Mutating a minibinder against a HicB family antitoxin

The target is a type II toxin-antitoxin system HicB family antitoxin from Duganella.

Target sequence: MKIPVVVFKDEGSVFGTCVPDIRGLHSCGRTLDEALQNTCEALRNHIELLLEMGEEVEVHPSPLRDLQSRSDYAGGTWHFLHIEPALLLPQPAAASSLSSKPV

Starting binder sequence: SPPRRYLLLLFYNKGGNPAMSLLPGGPPEIVIQENPEADEEIDVLISLTLREIRRELEEMEEPDPELVEIYRFLEELRERVRRRIRAR

This is the structural model for those sequences.
């Protein structure tokens, strides 16, 4: 699936990123490519952490057009992160569901 | 807690950023090590996080006290980082 990312670069600073559809997910890097790569890694770590805590992970990417109209992100450039939808699922048939049932 | 996730995400952004660490089980504590090259990255990360938290607080009818506490903590942390940057 494609997840929108907005990238900012102020003078004299590093690249910074926001992922509007994922609360609190920010990253940075010295190059655009590094910032995007770091954002992708942070997203995967965040999803894995939520799954380990037993939480459901739901990601509903907003249409890019809706995000581009928001003044919050003015001055940023838009990109997409690609994640495999299977990453959002708990490990299949694994411990938590079966461990709570006597067989 | 949901507000504490801002601190966890900030910590994990750099794959275990050595300039920041988060102690379990108590008030948020972040250790900022002396690393001139990391200070600009930490400043950007905190600034983007503060902007998002401020937007959330402005949309609430009654501000969540834990979210306010984290906002104030991050403001202080950013000021410490910026003082280090200015001293160079």
């Amino acid at each position: 699936m494609k997840i929108p990312v907005v990238v900012f670069k102020d003078e004299g600073s590093v690249f910074g990123t926001c992922v509007p559809d994922i609360r609190g997910l920010h990253s940075c890097g010295r190059t655009l490519d590094e910032a995007l790569q770091n954002t992708c890694e942070a997203l995967r770590n965040h999803i894995e952490l939520l799954l380990e805590m037993g939480e459901e992970v739901e990601v509903h990417p907003s249409p890019l057009r809706d995000l581009q109209s928001r003044s919050d992100y003015a001055g940023g450039t838009w990109h997409f992160l690609h994640i495999e939808p299977a990453l959002l699922l708990p490990q299949p048939a694994a411990a938590s569901s079966l461990s709570s049932k006597p067989v | 807690s949901p507000p504490r996730r801002y601190l966890l995400l900030l910590f994990y952004n750099k794959g275990g950023n050595p300039a920041m660490s988060l102690l379990p089980g108590g008030p948020p504590e972040i250790v900022i090590q002396e690393n001139p090259e990391a200070d600009e990255e930490i400043d950007v990360l905190i600034s983007l996080t503060l902007r998002e938290i401020r937007r959330e607080l402005e949309e609430m009818e009654e501000p969540d006290p834990e979210l306010v506490e984290i906002y104030r903590f991050l403001e202080e942390l950013r000021e410490r980082v910026r003082r280090r940057i200015r001293a160079r």

All structures and binding effects described here are predicted by computation, and none has been measured.

Problem: What happens with valine in place of Glu41, in the binder's first helix?

Solution: The variant ranks far lower and is dropped. Glu41 lies against the target's Val14 and Cys28, despite the nearby negative charge of target Glu34. With valine, no reliable complex is predicted. A short side chain branched at its beta carbon may reach too little of this surface and suit the helix poorly.

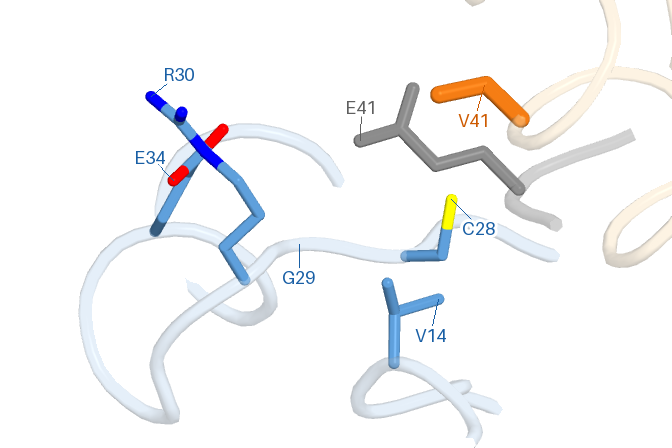
Valine in place of Glu41 near target Val14, Cys28 and Glu34, with the old side chain gray, the new one orange and target residues blue. Only one of the repeated predictions is pictured each time, with dashes for its possible hydrogen bonds; a bond that most other predictions lack is treated as absent in the text.

Problem: How does the binder fare with lysine in place of Glu40 and valine in place of Leu48, both in that helix?

Solution: The pair is predicted to impair binding greatly and is discarded. Glu40 only grazes the target's Val14, whereas Leu48 rests on its Gly16, Cys18 and His26. The variant cannot be placed with confidence. Shortening the leucine is a plausible cause, but this step does not separate the mutations.

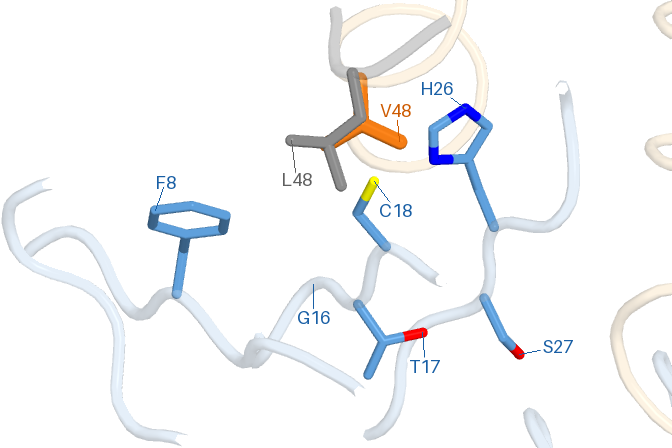
Valine in place of Leu48, with target Gly16, Cys18 and His26.

Problem: What comes of isoleucine in place of Leu23, on the binder's second strand?

Solution: The rank hardly moves, and the working design stays. Neither side chain keeps steady contact with the target, so the swap has little to act on here.

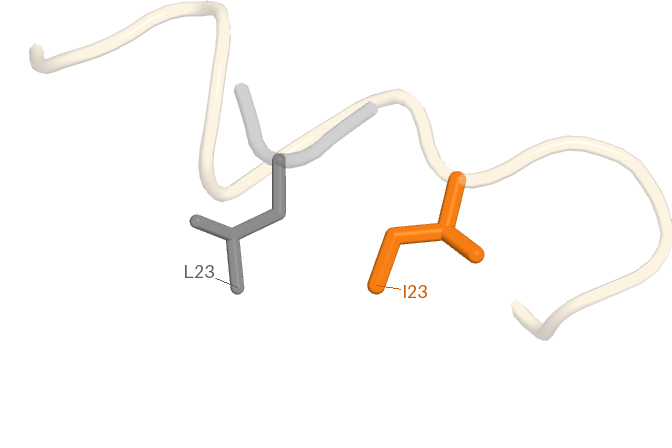
Isoleucine in place of Leu23, the old binder overlaid on the new pose, with no target residue close enough to draw.

Problem: What follows from tyrosine in place of both Leu9, on the binder's first strand, and Leu45, in its first helix?

Solution: This variant ranks lower and is set aside. Tyr9 hydrogen-bonds to the target's His46 and still meets Gly24, but loses Leu25. Tyr45 keeps only His26 of the target's His26, Ser27 and Cys28 stretch. Binder Asn13 also lets go of that stretch, and binder Arg5 loses its salt bridge to target Glu55. The rings may be too bulky, though either could be responsible.

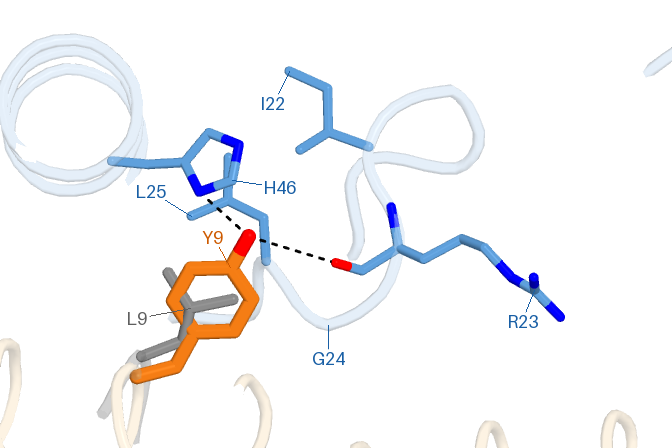
Tyrosine in place of Leu9, with target Gly24, Leu25 and His46.

Problem: How does isoleucine in place of Leu48, in the binder's helix, compare?

Solution: It ranks far lower and is not kept. Leucine's fit against the target's Gly16, Cys18 and His26 gives way to an uncertain placement of the whole binder. These side chains are equal in size and similarly hydrophobic, which suggests that shape matters: isoleucine, like valine, branches next to the backbone.

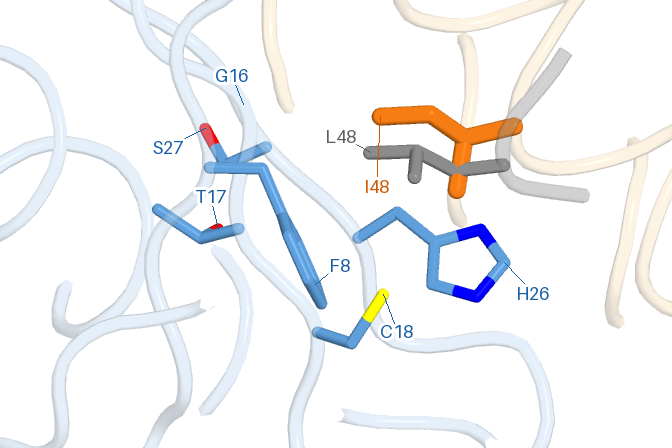
Isoleucine in place of Leu48, with target Gly16, Cys18 and His26.

Problem: What is the effect of phenylalanine in place of Leu48 with aspartate in place of Glu56, farther along the helix?

Solution: Together they are predicted to impair binding, so the working design stands. Phe48 keeps leucine's partners and adds the target's Phe8. Asp56 retains the salt bridge to target Arg23 but no longer lies against it, and binder Arg55 now sits near that same positive charge. An added contact evidently does not guarantee a better fit.

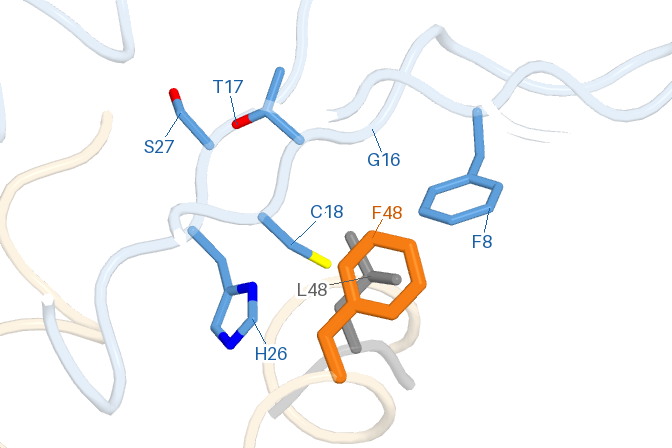
Phenylalanine in place of Leu48, with target Phe8, Gly16, Cys18 and His26.

Problem: What about phenylalanine in place of both Leu8, on the binder's first strand, and Glu41, in the helix?

Solution: The variant ranks about level and is not adopted. Position 8 loses its hold on the target's Leu49, while Phe41 covers target Val14 and Cys28 and extends to Gly29 and Arg30. Binder Leu48 gains target Thr17, and the Arg5 salt bridge goes. Gains and losses may cancel, but position 41 apparently needs no negative charge.

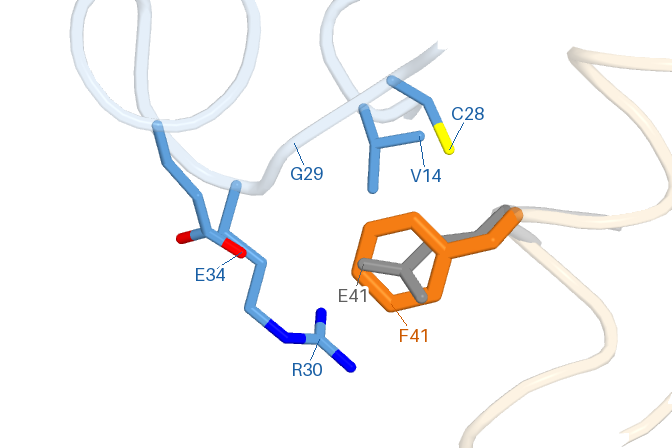
Phenylalanine in place of Glu41, with target Val14, Cys28, Gly29 and Arg30.

Problem: How does the helix respond to glycine in place of Leu45 and asparagine in place of Glu52?

Solution: The rank falls steeply, and both mutations are dropped. Leu45 covers the target's His26 to Cys28, and Glu52 hydrogen-bonds to its His26 and Gly24 backbone. No dependable pose remains. Glycine removes a hydrophobic side chain and loosens helices, while asparagine may be too short for those bonds, so either could account for the fall.

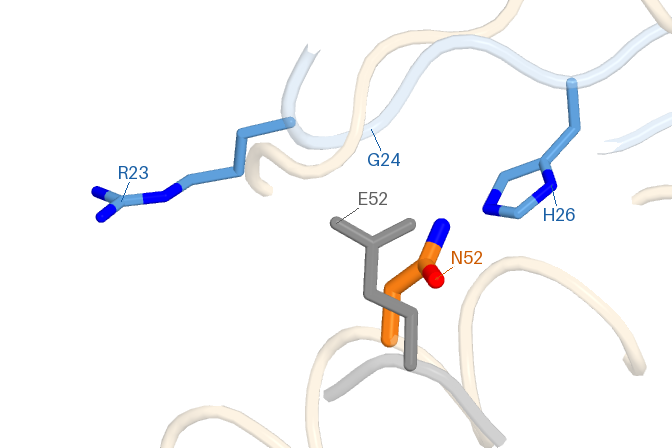
Asparagine in place of Glu52, overlaid on the earlier pose, with target Arg23, Gly24 and His26.

Problem: What does threonine in place of Ala19 do on the binder's second strand?

Solution: Predicted binding is essentially unchanged, and alanine stays. Threonine generally suits strands, but neither residue engages the target consistently.

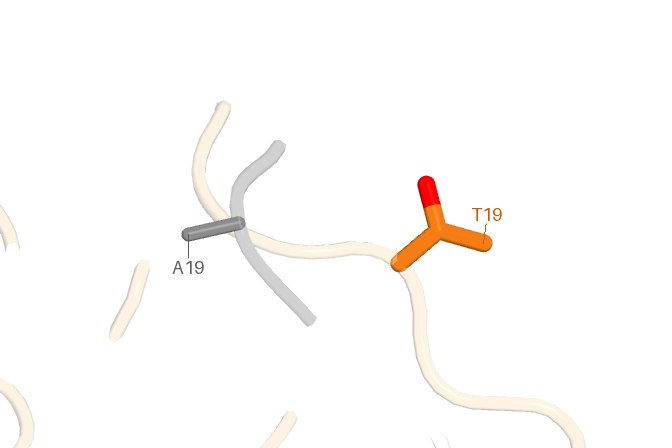
Threonine in place of Ala19, the old binder overlaid on the new pose, with no target residue within drawing range.

Problem: What results from proline in place of Glu37, in a binder loop, and glutamate in place of Arg51, in the helix?

Solution: A large impairment of binding is predicted, and neither is kept. The Glu37 backbone hydrogen-bonds to the target's Arg30, and Arg51 leans on its Phe8. The variant has no trustworthy pose. Proline restricts the backbone, and glutamate reverses a charge beside an aromatic ring, but their shares are unknown.

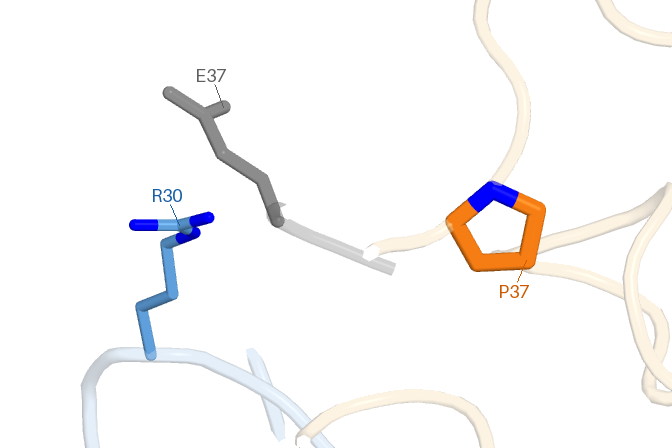
Proline in place of Glu37, overlaid on the earlier pose, with target Arg30.

Problem: How does aspartate in place of Glu56 fare alone?

Solution: It ranks about the same and is left out. The shorter acid still pairs with the target's Arg23, as binder Glu52 now does too, while the Arg5 salt bridge disappears. This points to Phe48 as the likelier cause of the decline when the two were combined.

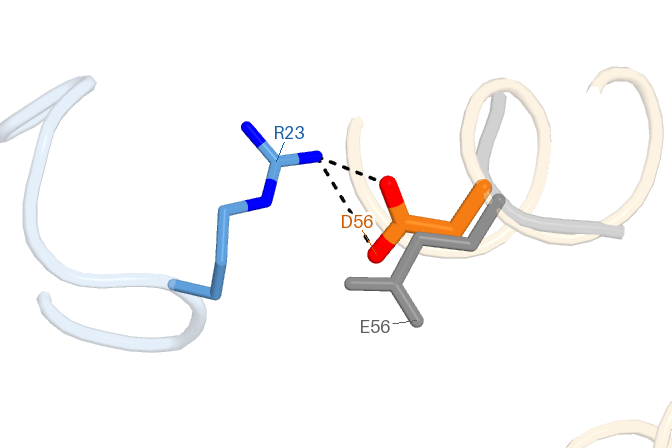
Aspartate in place of Glu56, with target Arg23.

Problem: What happens with glutamine in place of Asn13, on the binder's first strand, and valine in place of Glu40, in the helix?

Solution: The ranking barely shifts, so the working design is retained. Gln13 preserves the hydrogen bond to the target's His26 backbone and trades Ser27 for Ala42. Val40 settles against target Ser13 and Val14, while binder Glu37 loses its bond to target Arg30. That bond therefore seems dispensable.

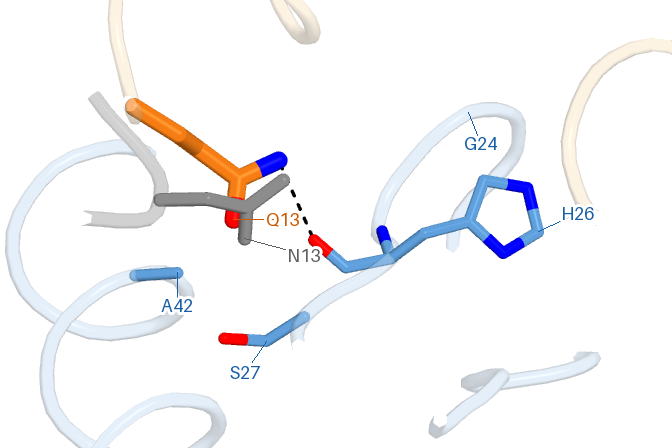
Glutamine in place of Asn13, with target His26, Ser27 and Ala42.

Problem: What is the outcome of valine in place of Leu23, on the binder's second strand?

Solution: It makes no real difference to the rank and is not carried forward. Like leucine, valine finds no lasting target partner. Binder Asn13 and Glu56 lose some packing, at no evident cost.

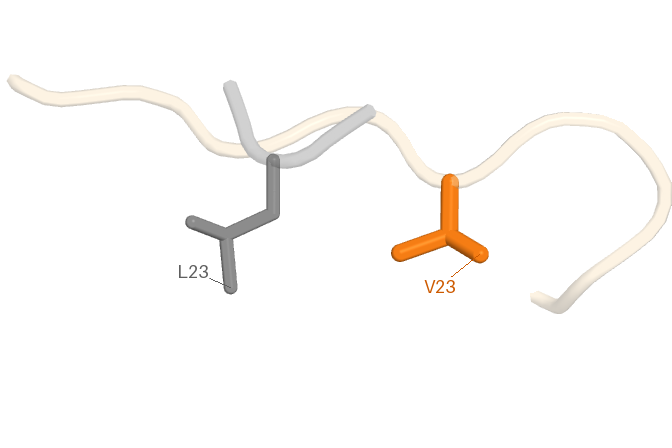
Valine in place of Leu23, the old binder overlaid on the new pose, with no target residue near enough to show.

Problem: How does the binder do with arginine in place of Leu48, in its helix?

Solution: The mutation is predicted to impair binding, and leucine stays. Arg48 forms a salt bridge with the target's Asp10 and touches its Phe8 and His26, but leaves Gly16 and Cys18. The new charge pair probably cannot repay the lost hydrophobic fit.

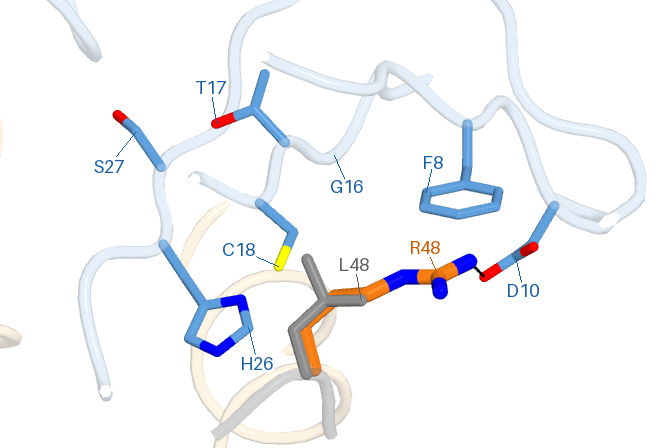
Arginine in place of Leu48, with target Phe8, Asp10, Gly16, Cys18 and His26.

Problem: What changes with valine in place of Arg55, in the same helix?

Solution: The variant ranks roughly level and is passed over. Arg55 pairs with the target's Asp72 but also lies near its positive Arg70, and valine hardly reaches either. Removing an attraction and a repulsion together may even out.

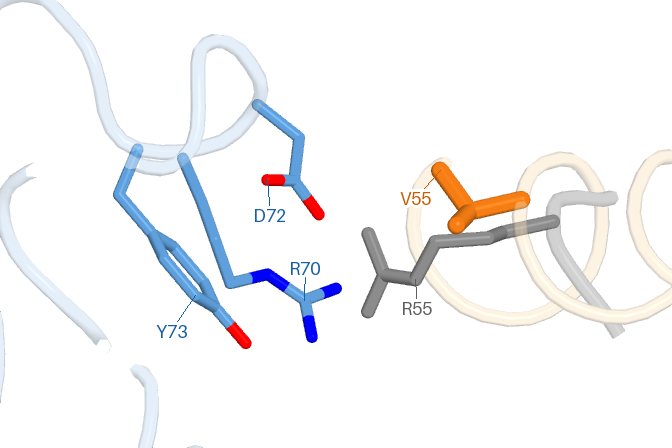
Valine in place of Arg55, with target Arg70, Asp72 and Tyr73.

Problem: What follows from glutamine in place of Tyr6, on the binder's first strand?

Solution: The variant ranks far higher and becomes the working design. Tyr6 lies against the target's Arg23 and Gly24, whereas Gln6 hydrogen-bonds to Arg23, and the pose shifts. Binder Asn13, Asn17 and Pro18 now meet target Glu41, Asn38 and Cys28, respectively. Binder Leu9 leaves target Gly24 and Leu25, and the Arg5 salt bridge is lost. Removing the ring may let the second strand settle against the target, which could matter more than the new bond itself.

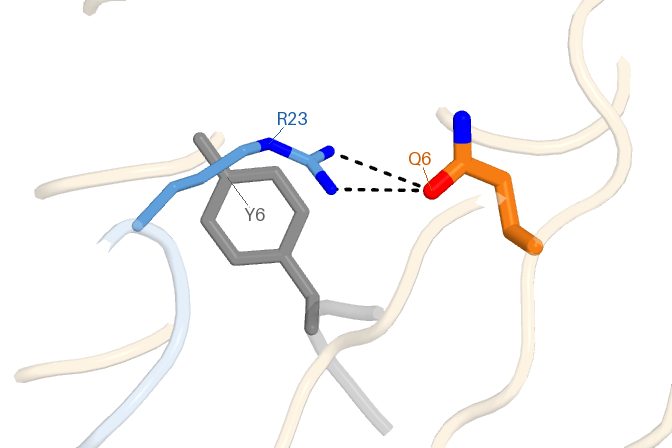
Glutamine in place of Tyr6, the old binder overlaid on the new pose, with target Arg23.

Problem: Starting from the Gln6 design, what comes of arginine in place of Phe11, on the first strand, and isoleucine in place of Leu23, on the second?

Solution: The pair is predicted to improve binding, and both are kept. Arg11 stays against the target's Asn45, as Phe11 does, and adds a hydrogen bond to its backbone. In the shifted pose, Leu23 touches the target's His46, Leu49, Leu50 and Met53, and Ile23 keeps all but Met53. Binder Asn13 gains a hydrogen bond to target Glu41, and Asn17 gains one to the target's Cys28 backbone. Better polar pairing may explain the gain, but neither mutation is tested alone in this pose.

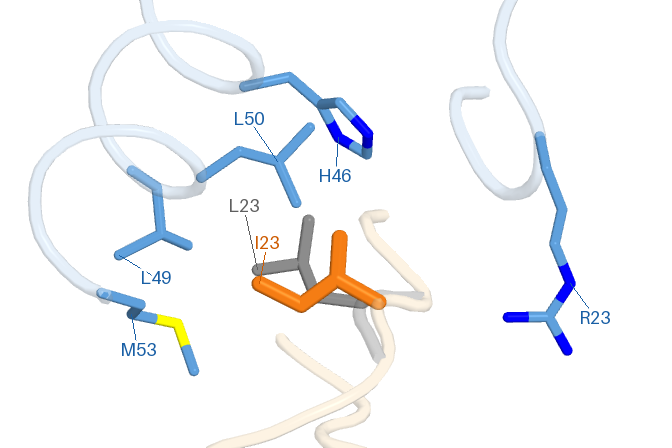
Isoleucine in place of Leu23, with target His46, Leu49, Leu50 and Met53.

The best design carries Gln6, Arg11 and Ile23, ranks far higher than the start and has a confidently predicted interface.

Final binder sequence: SPPRRQLLLLRYNKGGNPAMSLIPGGPPEIVIQENPEADEEIDVLISLTLREIRRELEEMEEPDPELVEIYRFLEELRERVRRRIRAR

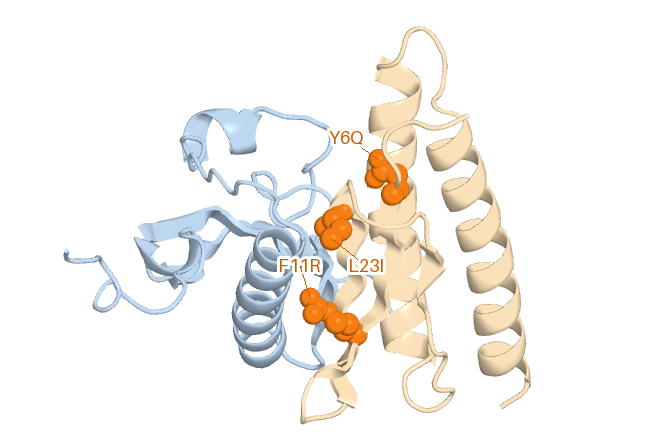
The final complex, with the target pale blue, the binder pale orange and side chains that differ from the start as orange spheres.

The predictions favor a binder that grips the target's His26 to Cys28 strand with both a helix and a strand. On the helix, they prefer leucine at 48 against target Gly16, Cys18 and His26, and a side chain longer than valine at 41 over target Val14 and Cys28. Leu45 and the hydrogen-bonding Glu52 look worth keeping, though both were changed only in pairs. Either acid at 56 serves target Arg23, and position 55 appears tolerant.

On the strands, the favored design has glutamine at 6 bonding to target Arg23, arginine at 11 beside target Asn45, and asparagines at 13 and 17 bonding to target Asn38. The backbones of binder Met20 and Leu22 pair with target His26 and Gly24, and a hydrophobic residue at 23 meets target Leu49 and Leu50. The predictions argue against tyrosine at 6, valine at 41, and beta-branched, aromatic or positively charged replacements at 48.